The target is the ribosomal silencing factor RsfS from Burkholderiales.

Target sequence: MSRKPNTLDLAKLEAIIIDALDDMKAQDITVLNTESLTDEFDRVIIASATSNRQTRGAANNVHEKVKENGGDVLSTEGEDTGEWVLVDCGDIVVHIMQAQIRAYYNLEELWDPSR

Starting minibinder sequence: MSEEIFKKLLKLIKEGKNKASNKGIAQVLAVFLYSYLKKHGKYDVSEEEIDLLKKLAEERAEKKERKRR

Structure prediction before any mutation:
Amino acid sequence: MSRKPNTLDLAKLEAIIIDALDDMKAQDITVLNTESLTDEFDRVIIASATSNRQTRGAANNVHEKVKENGGDVLSTEGEDTGEWVLVDCGDIVVHIMQAQIRAYYNLEELWDPSR
Amino acid sequence: MSEEIFKKLLKLIKEGKNKASNKGIAQVLAVFLYSYLKKHGKYDVSEEEIDLLKKLAEERAEKKERKRR
């Protein structure tokens, strides 16, 4: 077994990400369980920001806090525009979006099996 | 999954696959859409669109493997 002791479990990784988003004042933080939809990750976290700067800042703080706590970040995407930034933390994928972009794509319905 | 949302995201993936700033987003979305199609077999999706989703999902899986080294 090659799993390392300092690999974050899912609940701890989720809490770190939520705290990092909250620190940067991201709004409407929603956690969706995707285990029934795919084997490639277990959670999606979606948060709203009001500006390109806040989107980038929140994404950077998520990246930094996950790394500081022993997690891995596979990639960060969309930073050049700041309208939609994705932080891929492996088992959890984080979407930080300006509210109008979030409303247009309605990603929650994609990952919400109850709707 | 709503068919309207599925088709909207598929369009985003098709438009974003050639733009560096959107490719990672397209890859993650492709994981979901491809996984959904494999499990449910719903919606009229062309063979070319299925191949695109598969390719993008595989690119994300390869990225995950490289980071674990």
């Amino acid at each position: 077994m090659s799993r390392k002791p300092n690999t974050l479990d899912l609940a701890k990784l989720e809490a770190i990400i939520i705290d990092a988003l909250d620190d940067m004042k991201a709004q409407d933080i929603t956690v969706l369980n995707t285990e029934s939809l795919t084997d490639e990750f277990d959670r999606v976290i979606i948060a709203s920001a009001t500006s390109n700067r806040q989107t980038r800042g929140a994404a950077n703080n998520v990246h930094e806090k996950v790394k500081e706590n022993g997690g891995d970040v596979l990639s960060t995407e969309g930073e050049d525009t700041g309208e939609w930034v994705l932080v891929d933390c492996g088992d959890i994928v984080v979407h930080i979006m300006q509210a109008q972009i979030r409303a247009y794509y309605n990603l929650e319905e994609l990952w919400d099996p109850s709707r | 999954m709503s068919e309207e949302i599925f088709k909207k995201l598929l369009k985003l993936i098709k438009e974003g696959k050639n733009k560096a700033s959107n490719k990672g987003i397209a890859q993650v979305l492709a994981v979901f859409l491809y996984s959904y199609l494999k499990k449910h077999g719903k919606y009229d999706v062309s063979e070319e669109e299925i191949d695109l989703l598969k390719k993008l999902a595989e690119e994300r899986a390869e990225k995950k493997e490289r980071k674990r080294r």

None of these binders was made or tested; every structure and every effect on binding is a prediction.

With G24->N, S35->Y and R60->N in place, the target is predicted to be engaged far worse than by the starting design, which remains the running best. The binder's R60, on helix 3, normally forms a salt bridge with the target's D88 and hydrogen bonds to the backbone of E40 and G90. A short, neutral asparagine probably can't do that job, and the larger residues on helix 2 may crowd the target's E77 and T38. The mutant can't be placed reliably, so the cause stays uncertain.

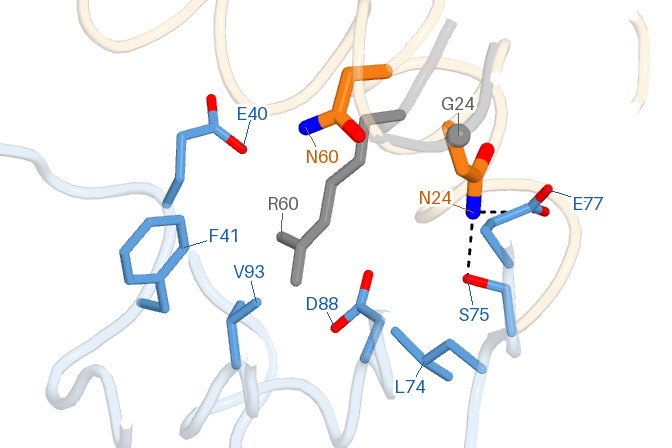
R60->N and G24->N, with old side chains in gray, new ones in orange, and target residues including E40, E77 and D88 in blue. The close-ups each come from a single predicted structure, whose polar contacts are dashed; a bond that most other predictions lack is treated as absent in the text.

Incorporating I25->A, L29->M and K67->W is expected to reduce affinity. On helix 2, the binder's I25 rests against the target's W84 and L86, and alanine gives up most of that hydrophobic contact. M29 trades the target's W111 for W84, while W67 gains a hydrogen bond to the target's D72, apparently too little to compensate.

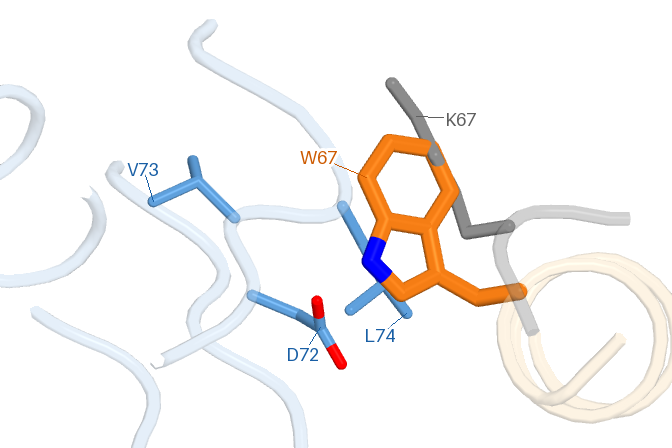
K67->W beside the target's D72, V73 and L74.

The I5->M, L12->I and L33->R form of the binder is modelled to grip the target less tightly. On helix 1, residue 5 moves from the target's N106 and E109 to L110, while I12 keeps leucine's partners, W84 and Y105. R33 finds no lasting partner, and its charge may be unwelcome near the target's nonpolar L110.

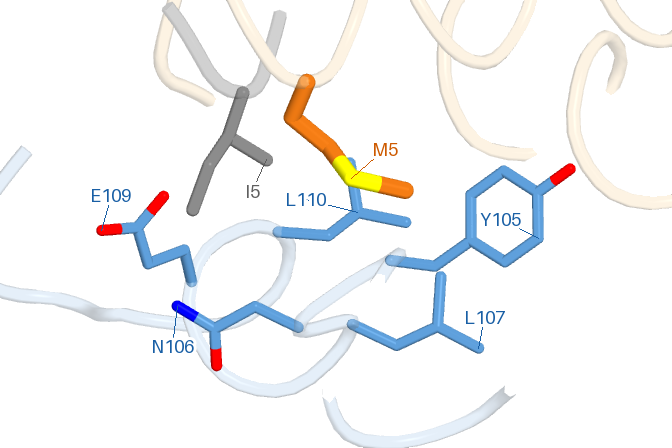
I5->M with the target's N106, E109 and L110.

Where I5->N, S21->D, V28->A and F32->L are made, predicted affinity climbs, and this mutant becomes the running best. N5 replaces nonpolar contact with hydrogen bonds to the target's E109 and the backbone of Y105 and N106. In a binder loop, S21 only grazed the target, whereas D21 hydrogen bonds to its backbone from G78 to D80, despite the like charges of E77 and D80 nearby.

On helix 2, A28 draws back from the target's F41, L86 and V93, and L32 covers less than phenylalanine did but retains F41, L110 and W111. The new hydrogen bonds plausibly drive the gain, though no substitution is tested alone.

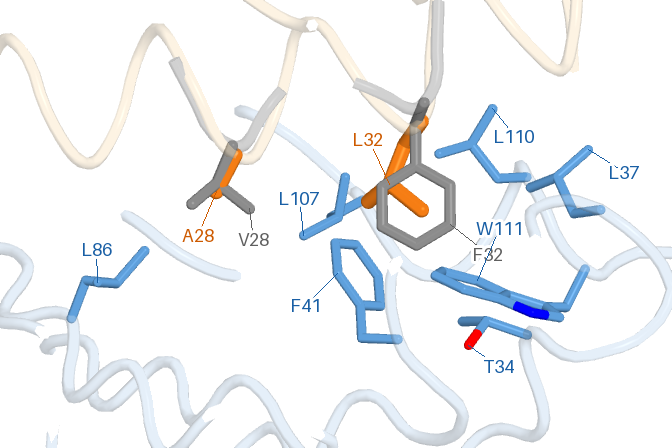
F32->L and V28->A among the target's F41, L86, L110 and W111.

What happens to computed binding with S2->R, L9->R and R60->L is that it goes down sharply. No dependable bound structure emerges. Leucine cannot reproduce R60's salt bridge to the target's D88, and R9 puts a charge where the binder's leucine lay against the target's Y105. Either could account for the loss.

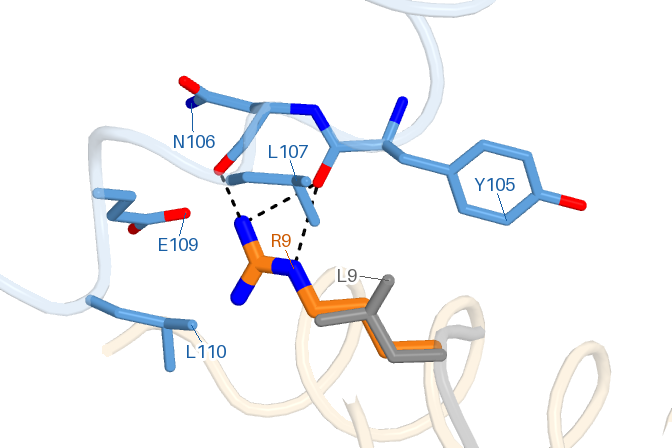
L9->R with the target's Y105, L107 and L110.

With G16->F in place, the target is predicted to be engaged far better than by the running best, and the substitution is carried forward. Neither glycine nor phenylalanine makes steady contact with the target here, so the contacts don't explain the gain. Replacing a flexible glycine may stabilize helix 1.

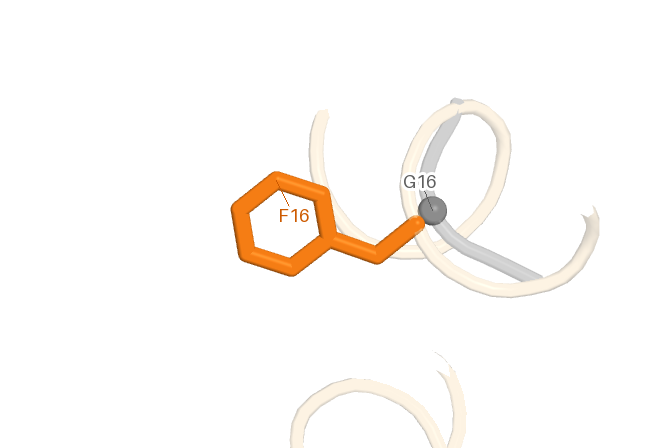
G16->F, with no target residue near enough to draw.

Incorporating M1->R, N5->R, D21->Y and K39->V is expected to cut affinity steeply. R5 forms a salt bridge with the target's E109 but gives up asparagine's hydrogen bonds to the target backbone. R1 loses methionine's hold on the target's E109 and L110, and V39 loses lysine's hydrogen bond to S36. Y21 keeps the main-chain bond to the target's G78, so the damage may lie mostly elsewhere.

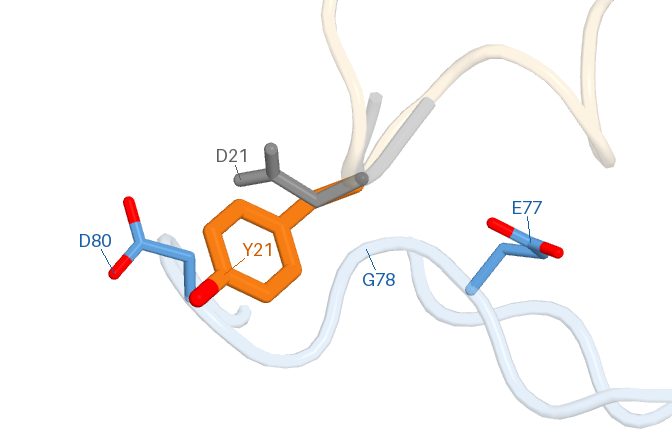
D21->Y beside the target's E77, G78 and D80.

The N5->V, A28->V, L32->I and R68->K mutant has a looser predicted grip. V28 restores contact with the target's F41 and V93, I32 adds L37, and residue 68 stays off the target. However, V5 can only lean on the target's E109, with no side-chain hydrogen bonds. Extra hydrophobic contact seems a poor trade for them.

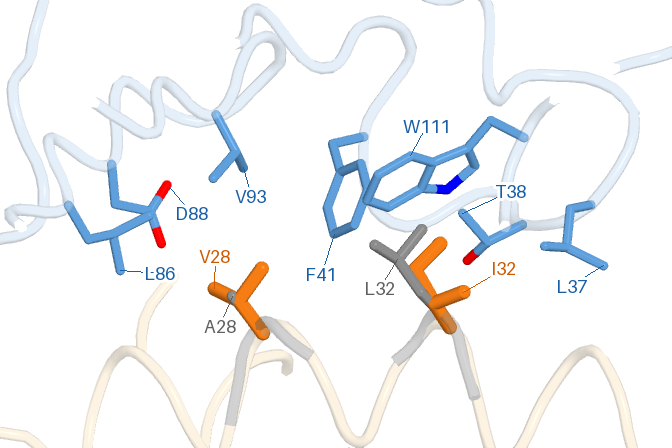
L32->I and A28->V among the target's L37, F41, V93 and W111.

Where Y36->A is made, predicted affinity is more or less preserved, and the running best keeps its tyrosine. That helix 2 ring lies against the target's L37 and L110, while alanine holds neither, suggesting these contacts add little.

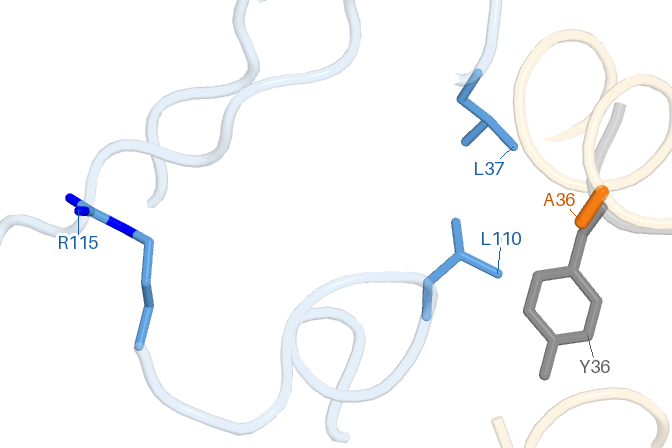
Y36->A near the target's L37, L110 and R115.

With Y36->F, computed binding essentially stays put, as does the running best. Phenylalanine keeps the target's L110 and lets go of L37. Taken with the alanine result, this suggests that neither the hydroxyl nor the ring is needed.

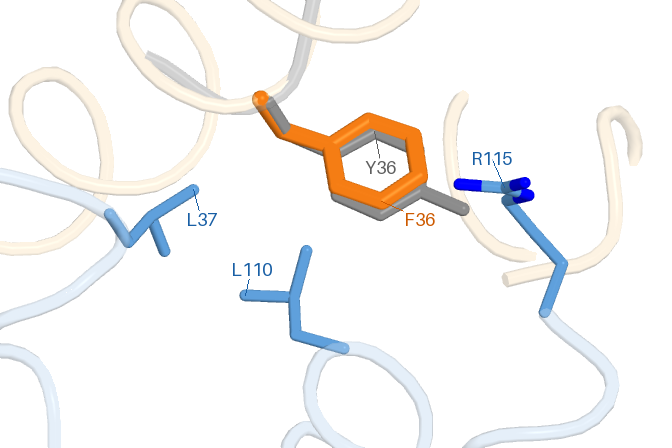
Y36->F near the target's L37, L110 and R115.

With Y36->A, E65->A and K67->A in place, modelled engagement of the target improves, and all three join the running best. A36 and A67 largely withdraw from the target's L110 and L74, respectively, and residue 65 has no steady contact before or after. Elsewhere, the binder's S2 and K63 gain hydrogen bonds to the target's E109 and S75. Because Y36->A alone is neutral, the helix 3 substitutions probably matter, perhaps through alanine's preference for helices.

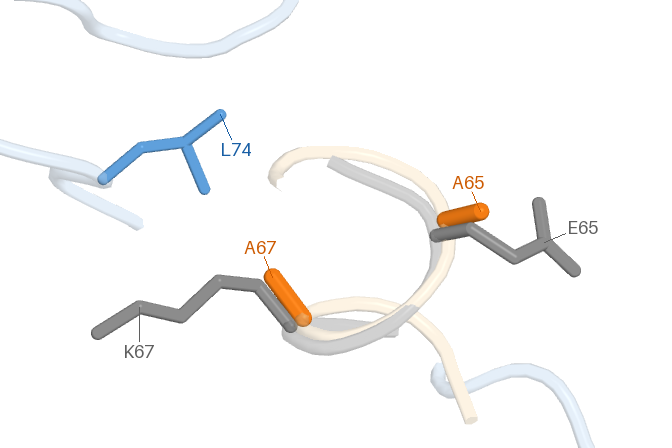
K67->A and E65->A with the target's L74.

Incorporating M1->A, L32->N and R69->H is predicted to reduce affinity greatly. The binder's L32 sits among the target's F41, L110 and W111, and asparagine keeps only W111. A polar amide in this oily patch is the likeliest problem, although A1 also loses the target's L107. Residue 69 had little contact to lose.

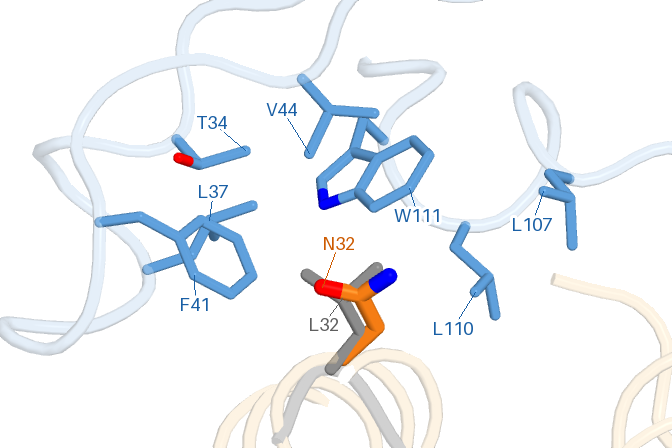
L32->N among the target's F41, L110 and W111.

The N18->D form of the binder is computed to grip about as tightly as the running best and is not carried forward. This helix 1 position has no steady target contact with either side chain, which fits the outcome.

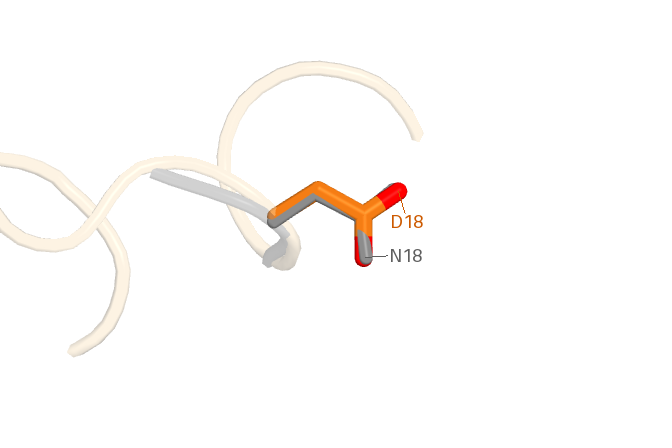
N18->D, with no target residue within drawing range.

Where N5->Q, L32->Q and K39->R are made, predicted affinity slips a long way. Q32 still reaches leucine's partners on the target and adds T38, but brings a polar group to a hydrophobic surface. Q5 loses asparagine's hydrogen bonds despite being just one carbon longer, and R39 loses the bond to the target's S36. Similar chemistry seems insufficient when the reach changes.

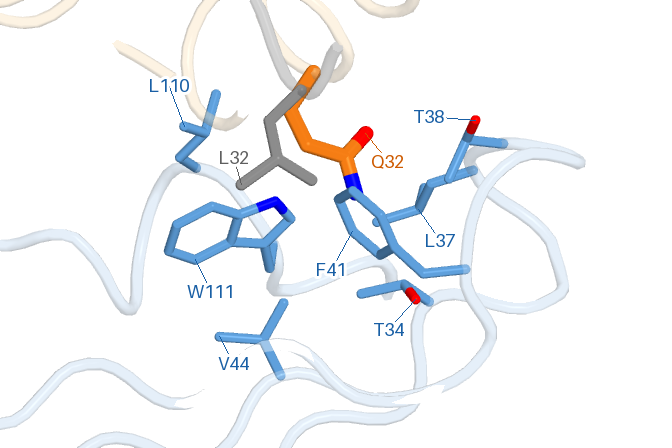
L32->Q among the target's T38, F41, L110 and W111.

What happens with S2->H, G24->Y, L29->F and K64->H is that modelled binding goes far down. H64 still touches the target's L74 but loses lysine's salt bridge to D91 and hydrogen bond to the E40 backbone. H2 loses serine's bonds to the target's E109. On helix 2, Y24 presses against the target's E77 where glycine made a backbone hydrogen bond, and F29 exchanges the target's L107 for H95. The lost polar contacts may share the blame.

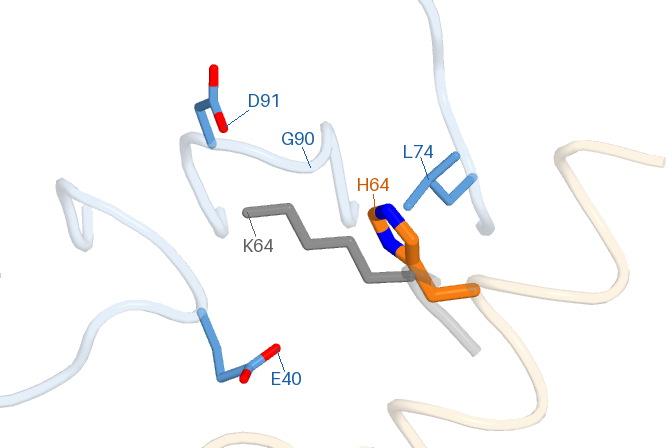
K64->H with the target's E40, L74, G90 and D91.

With N5->Y, K8->Q, L12->V and N22->D in place, the target is predicted to be engaged far worse. Y5 makes extensive contact, including hydrogen bonds to the target's backbone, but no longer bonds to E109. Q8 loses lysine's bond to the backbone of the target's Y104, while V12 and D22 keep their predecessors' neighbors. The binder's L9 also leaves the target's Y105, hinting that the bulky tyrosine shifts helix 1.

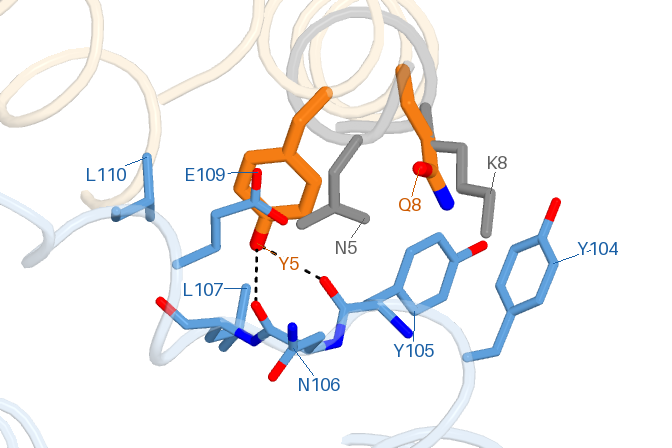
N5->Y and K8->Q beside the target's Y104, Y105, N106 and E109.

The best design overall carries I5->N, G16->F, S21->D, V28->A, F32->L, Y36->A, E65->A and K67->A. It is predicted to bind far better than the start, with a confidently modelled interface.

Final sequence: MSEENFKKLLKLIKEFKNKADNKGIAQALAVLLYSALKKHGKYDVSEEEIDLLKKLAEERAEKKARARR

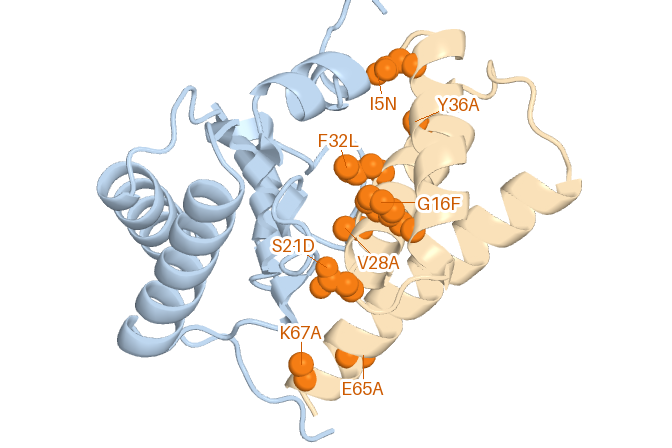
The final complex, with the target in pale blue, the binder in pale orange, and side chains that differ from the start as orange spheres.

The predictions favor a binder with a hydrophobic center: L9 and L12 against the target's Y105, I25 and L29 around W84, and V31 and L32 on F41, with L32 also reaching L110 and W111. Around it they favor polar side chains of the proper reach. The binder's S2, N5 and K8 bond to the target's Y104 to E109 stretch, D21 to its G78 to D80 loop, and K39 to its S36, while the positive R60 and K64 pair with its D88 and D91.

Phenylalanine is strongly preferred to glycine at binder position 16, and position 36 tolerates tyrosine, phenylalanine or alanine. Judging from mutants with several substitutions, the things to avoid in the binder are polar residues at 32, a charge at 9, a small residue at 25, bulk at 24, and replacing N5, R60 or K64.